# Editing a minibinder against ribose-phosphate diphosphokinase

The surface we are covering belongs to a bacterial ribose-phosphate diphosphokinase. It includes exposed strands, the face of a helix and adjoining loops, with hydrophobic patches bordered by charged side chains.

Here is the target: MEGKVTVLSPDAGGVKRAERYARHLDASVAFIYKRRDPVAHNESAALSMAGKVKDRHVLIVDDMIDTAGTVCNAAEMVREFGAKSVRITATHGIFSEPSLDRIKNAPVEEVIVTNTLPVASDIAALDKVKVLSIAPILAETLSAIFMDSSVSEIFLGENA

And here is our starting binder, 85 residues long: SLNINSGDSDSILIKNGKVIGYTKDDGSYEVPTIDEDDIKDLFDSVPYDAPPKEVTVTIDGKEYDAVADRFEEDGEDYIVLKYEE

The predicted pose of the binder on its target:
């Protein structure tokens, strides 16, 4: 992937998470925040952005995707600010209604989640949706624990 | 001209009186330092319900003209400082 990368949190509360991703990707950090705007009559508390997204490959990160409203709205905003590409990633994919239609219509190249939760087949069938398995990571981690621990020393036949 | 909504500005995120985030694209992930009394003055003077406020702030010992934008999220109190070097 050519060009600079920006990791974006869709809210201020996720900035530390975005920073952790950015360190691993040698990327910069951006975030969206929503403030009260007494002029805007409530509906649209002004969405504001901090950080650089123009001409960047933007990775929107969150811990979960439920109805997808927040992440899809963030994707539209970064596109309006001139992002070169937009991807969404989250650990957990809940995908409650109306996430299917929102994701279909979102201006994103990919939506990447893990299989920590079951992903509905209509969501998983979308070309832009990628579901990564966490099982190889867990199996490798558990294997290392058992190799480092005394589990084999307490094998039931020896302790009986 | 300064365009604070273009996504081109450097920003510092302050949560409950502490600097917690930094968006400058300089290869560093260390948050800059702002004096605690200055942070307290920012929170005392920047209201939630007004347009972003122009302020003068010292960041890592250097004075900048900045725009402070105050907001609440999930019960937490934040200021974003936007500035140019």
């Amino acid at each position: 992937m050519e060009g600079k990368v920006t990791v974006l949190s869709p809210d201020a509360g996720g900035v530390k998470r975005a920073e952790r991703y950015a360190r691993h990707l040698d990327a910069s950090v951006a975030f969206i925040y929503k403030r009260r705007d007494p002029v805007a009559h409530n509906e649209s508390a002004a969405l504001s952005m901090a950080g650089k997204v123009k001409d960047r490959h933007v990775l929107i990160v969150d811990d979960m995707i439920d109805t997808a409203g927040t992440v899809c709205n963030a994707a539209e905003m970064v596109r309006e600010f001139g992002a070169k590409s937009v991807r969404i990633t989250a650990t957990h994919g809940i995908f409650s209604e109306p996430s299917l239609d929102r994701i279909k219509n979102a201006p994103v190249e990919e939506v990447i989640v893990t299989n920590t939760l079951p992903v509905a087949s209509d969501i998983a069938a979308l070309d832009k949706v990628k579901v990564l398995s966490i099982a190889p990571i867990l199996a490798e981690t558990l294997s290392a624990i058992f190799m480092d621990s005394s589990v084999s020393e307490i094998f039931l036949g020896e302790n009986a | 001209s300064l365009n604070i909504n273009s996504g081109d500005s450097d920003s510092i995120l302050i949560k409950n009186g502490k600097v917690i985030g930094y968006t400058k694209d300089d290869g560093s992930y260390e948050v800059p330092t702002i004096d605690e009394d200055d942070i307290k003055d920012l929170f005392d003077s920047v209201p939630y319900d007004a347009p972003p406020k122009e302020v003068t702030v010292t960041i890592d010992g250097k004075e900048y003209d900045a725009v402070a934008d105050r907001f609440e999220e999930d019960g937490e109190d934040y200021i974003v400082l936007k500035y140019e070097e």

Every structure and every effect on binding comes from computation, with nothing measured. We compare each design with the parent sequence, meaning the best one so far.

## Design 1: A50R and E72L

With A50R and E72L, predicted affinity stays about the same. Binder A50, in a loop, loses its backbone hydrogen bond to target R35, and strand position 72 loses a glancing contact with target K34. Neither new side chain finds a steady partner, and the parent sequence stands.

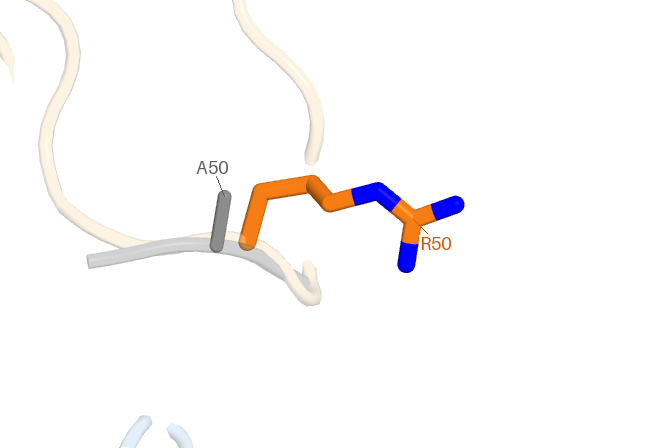
The A50R site, with no target residue near enough to draw; close-ups show old side chains in gray, new ones in orange and target residues in blue. Here and below, any dashes link polar atoms that lie close in one sampled model; the discussion ignores those that don't recur across predictions.

## Design 2: V80W

Predicted affinity decreases sharply with V80W. The binder's valine, on the fifth strand, rests against target F31 and Y33. Tryptophan keeps Y33 but trades F31 for target A50, while binder D69 stops packing against Y33. The large ring probably does not fit where valine sits. We keep valine.

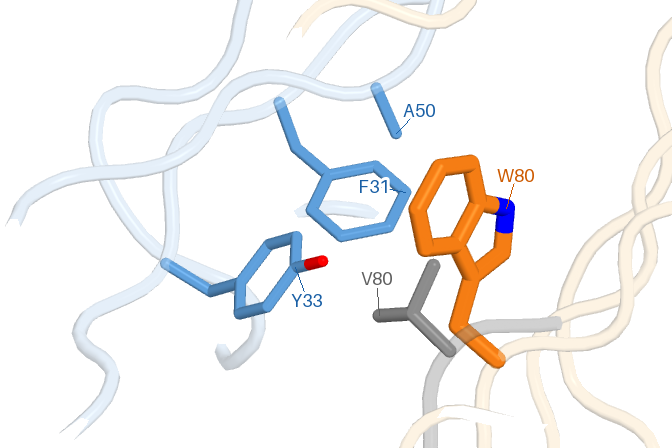
V80W with target F31, Y33 and A50.

## Design 3: D8E and D10N

Together, D8E and D10N increase predicted affinity. Binder loop residue D8 only grazes target G51 and K52, while D10, on the first strand, forms a salt bridge with K52. Neither replacement holds a steady contact, although binder Y29 gains packing against target A27. The contacts do not readily explain the gain. Both edits enter the parent sequence.

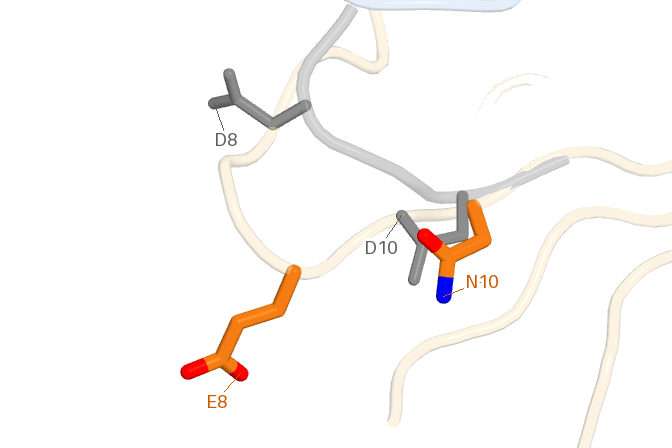
D8E and D10N, with the old binder overlaid on the new pose and no target residue within drawing range.

## Design 4: G21V

G21V leaves predicted affinity essentially unchanged. On the binder's second strand, valine packs against target V15, which glycine only brushes. However, binder L13 loses target A12 and binder T23 loses target A50, so gains and losses may cancel. Glycine stays.

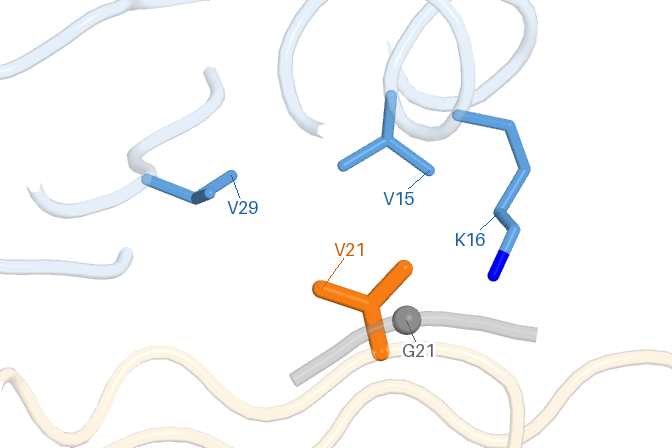
G21V with target V15, K16 and V29.

## Design 5: Y29K, E30R, V80L and K82L

Combining Y29K, E30R, V80L and K82L brings a large decrease in predicted affinity. Binder Y29 reaches from a loop to lie against target E19, A22, R23 and A27, hydrogen bonding to the backbone of A22 and A27. Lysine exchanges all this for a salt bridge with target D26, and binder R30 finds no lasting partner.

On the binder's fifth strand, L80 loses target F31, as tryptophan does. Leucine at 82 gives up lysine's hydrogen bond to the target M49 backbone and its packing on target A50. We cannot single out a cause, and we keep none of these edits.

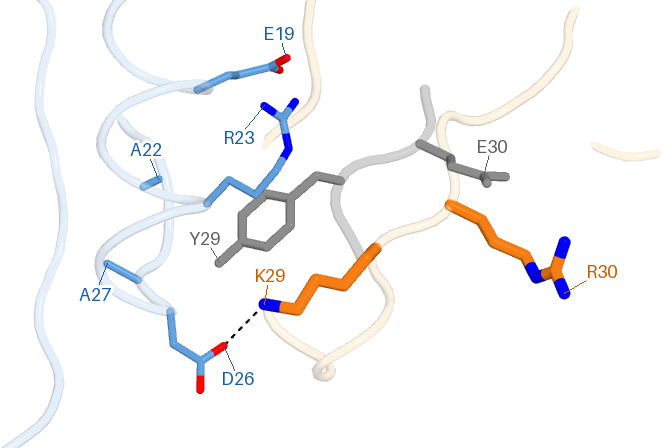
Y29K and E30R with target E19, A22, R23, D26 and A27.

## Design 6: Y78D

Y78D alone decreases predicted affinity steeply. The binder's fifth-strand tyrosine covers target A12, which aspartate hardly reaches. Aspartate also brings negative charge toward the loop carrying target D11. Lost packing is a likely cause, perhaps aggravated by repulsion, and tyrosine remains.

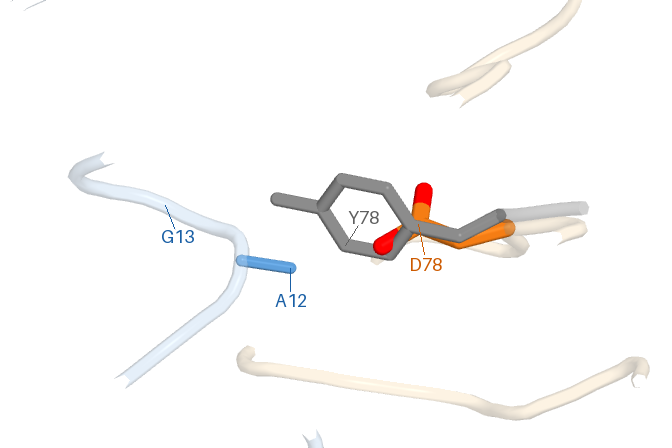
Y78D with target A12 and G13.

## Design 7: S11A and K82H

For S11A with K82H, predicted affinity holds roughly level. Alanine on the binder's first strand turns a faint contact with target A50 into packing. Histidine at 82 keeps contact with that same alanine and hydrogen bonds to target Y33 instead of the M49 backbone. It looks like an even exchange, and the parent sequence is unchanged.

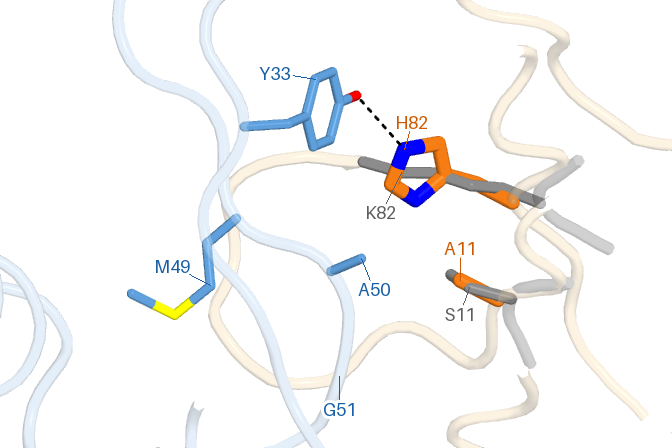
K82H and S11A with target Y33, M49, A50 and G51.

## Design 8: T23E and D25Y

A large decrease in predicted affinity follows T23E and D25Y. Binder T23, on the second strand, nestles among target V29, F31, A50 and G51. Glutamate keeps only V29 of these and turns toward target S28, plausibly because a carboxylate suits that nonpolar patch poorly.

In the adjoining binder loop, tyrosine loses D25's hydrogen bond to target S28 and salt bridge with target R56. Either edit could be responsible, and both are dropped.

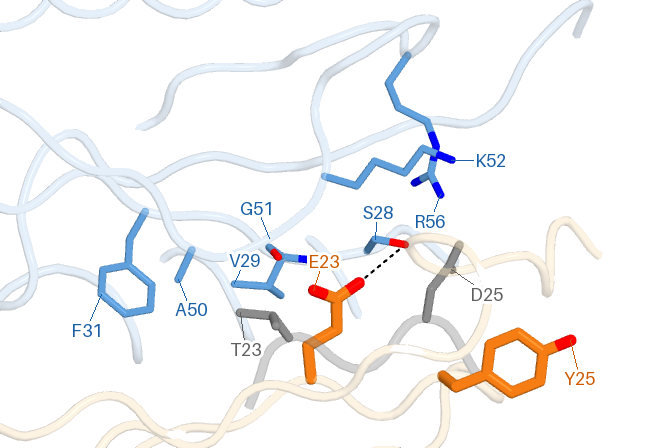
T23E and D25Y with target S28, V29, F31, A50, G51, K52 and R56.

## Design 9: L13P, I20R, Y78H and K82V

With L13P, I20R, Y78H and K82V, predicted affinity decreases greatly. Binder L13, on the first strand, touches target A12, V15 and F31; proline, a poor strand former, retains only F31. Second-strand I20 packs against target K16, whereas arginine pairs with target E19 but puts positive charge beside K16.

Binder H78 scarcely reaches target A12, and binder V82 loses target M49 and A50. The whole binder shifts, so blame is hard to assign. Nothing carries forward.

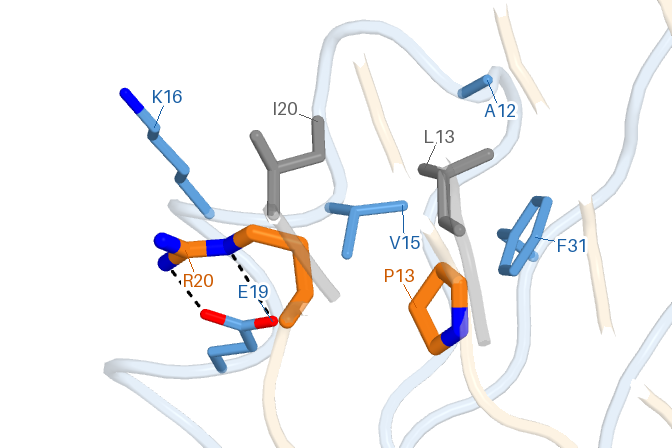
L13P and I20R with target A12, V15, K16, E19 and F31.

## Design 10: Y29I and Y48E

Predicted affinity decreases with Y29I and Y48E. Binder loop position 48 has no steady target contact before or after. Isoleucine at 29 loses all of tyrosine's packing and hydrogen bonds around the target helix. That makes Y29I the likelier cause, though it is not tested alone. Both tyrosines stay.

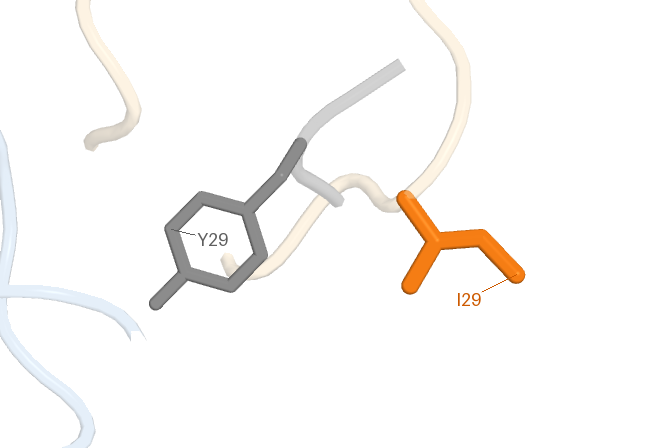
Y29I, with the old binder superimposed on the new pose and no target residue close enough to show.

## Design 11: S11A, V31L, P52E and K82H

The set S11A, V31L, P52E and K82H increases predicted affinity. Binder A11 and H82 repeat their contacts from design 7. Binder loop residue 31, previously out of contact, now brushes target K16 and E19. On the binder's third strand, glutamate replaces proline's packing against target R35 with a salt bridge.

Since S11A and K82H are neutral as a pair, the gain presumably needs V31L, P52E or both. The salt bridge is an appealing explanation, but it is not isolated. All four edits join the parent sequence.

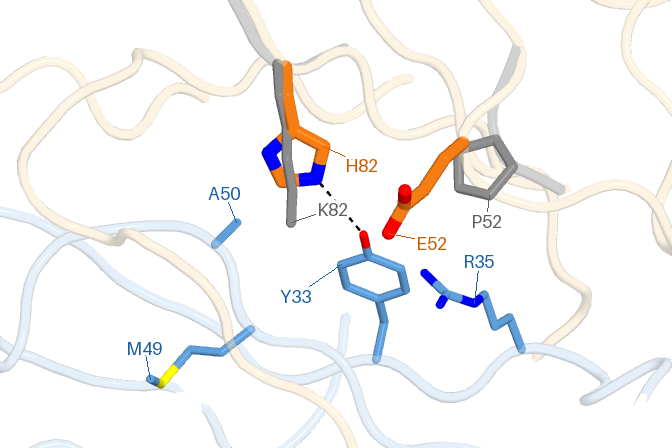
K82H and P52E with target Y33, R35, M49 and A50.

## Design 12: Y22V

Y22V produces an increase in predicted affinity. The binder's second-strand tyrosine skims target E19 and V29, and valine skims only V29. Nearby, binder Y29 gains packing on target E19, and binder T23 exchanges packing on target V29 and F31 for a hydrogen bond to the V29 backbone. A smaller, strand-favoring residue may help its neighbors settle. Valine goes into the parent sequence.

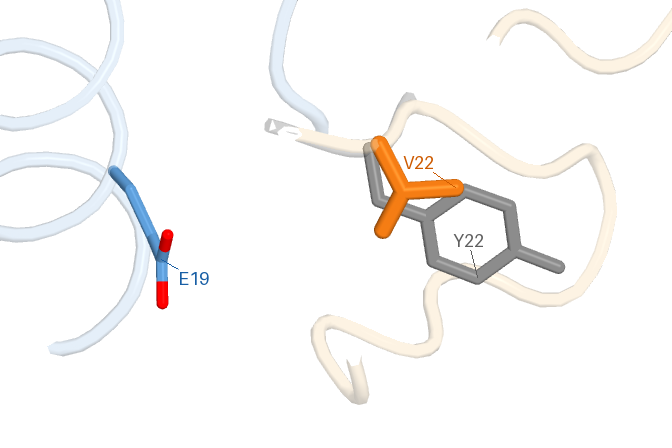
Y22V with target E19.

## Design 13: N3Q

N3Q makes little difference to predicted affinity. Binder N3, in the N-terminal loop, lies against target S48, and the longer glutamine lets go. That contact seems dispensable, and we leave the parent sequence alone.

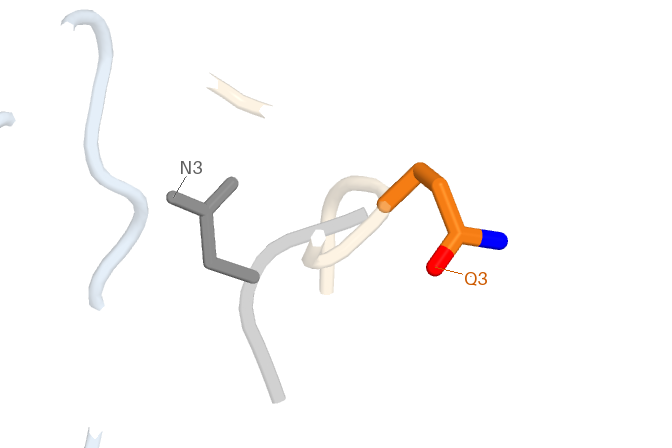
N3Q, with the old binder placed on the new pose and no target residue near enough to appear.

## Design 14: S6D and G7E

Predicted affinity hardly moves with S6D and G7E. In the same binder loop, position 6 loses packing on target F81, and position 7 loses light contact with target G51 and K52. Neither acid forms a steady salt bridge, and neither is retained.

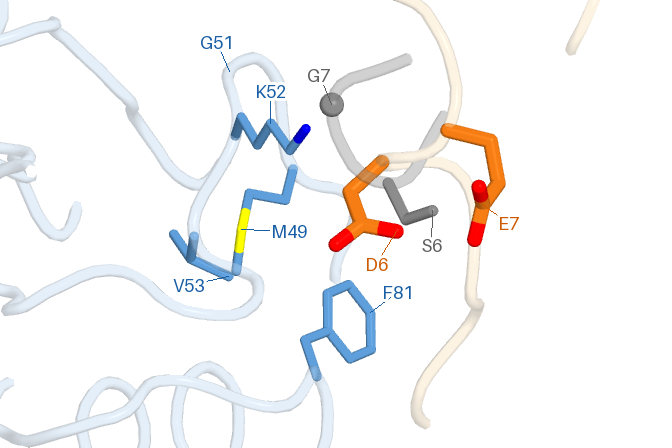
S6D and G7E with target M49, G51, K52, V53 and F81.

## Design 15: N5K

After N5K, predicted affinity is much as before. The binder's loop asparagine grazes target M49 and A50, and lysine grazes only M49. This position appears peripheral, and asparagine stays.

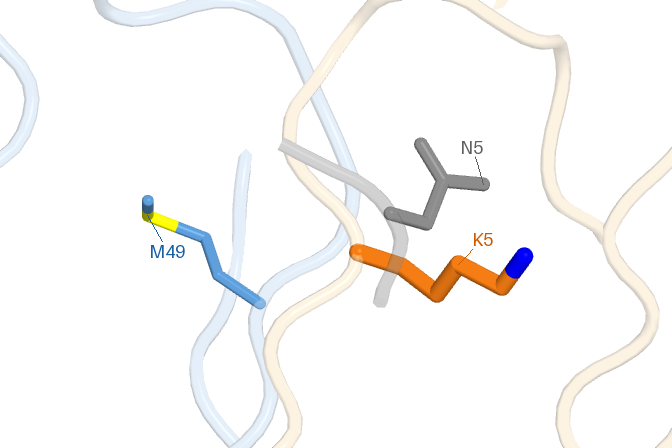
N5K with target M49.

## What this target wants

The best overall is design 12, carrying D8E, D10N, S11A, Y22V, V31L, P52E and K82H. Its modelled interface is confident, and its predicted affinity is far above that of the starting binder.

Its sequence is: SLNINSGESNAILIKNGKVIGVTKDDGSYELPTIDEDDIKDLFDSVPYDAPEKEVTVTIDGKEYDAVADRFEEDGEDYIVLHYEE

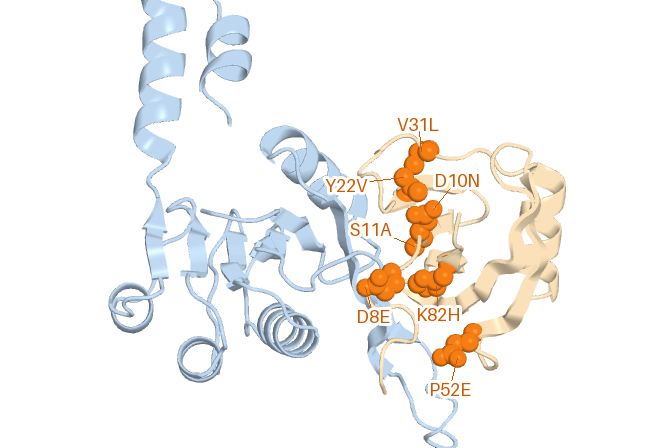
The final complex, with the target in pale blue, the binder in pale orange and side chains changed from the start as orange spheres.

The predictions favor close-fitting packing across target A12, V15, F31 and Y33. On the binder, that means tyrosine at 78 and compact valine at 80, both supported by single edits. Less directly, they favor leucine at 13, small threonine at 23 and tyrosine at 29, whose ring and hydroxyl serve the target helix. The marginal position 22 does better with valine than tyrosine.

Around this packing, the favored design meets target R35 with binder acids D69 and E52. At binder 82, lysine or histidine supplies a hydrogen bond that leucine and valine cannot.

The predictions argue against extra bulk at binder 80 and aspartate at 78, and more tentatively against giving up packing at 20, 23 or 29 for charge. The edits tried at binder 3, 5, 6 and 7 offer little, and a new salt bridge does not by itself promise higher predicted affinity.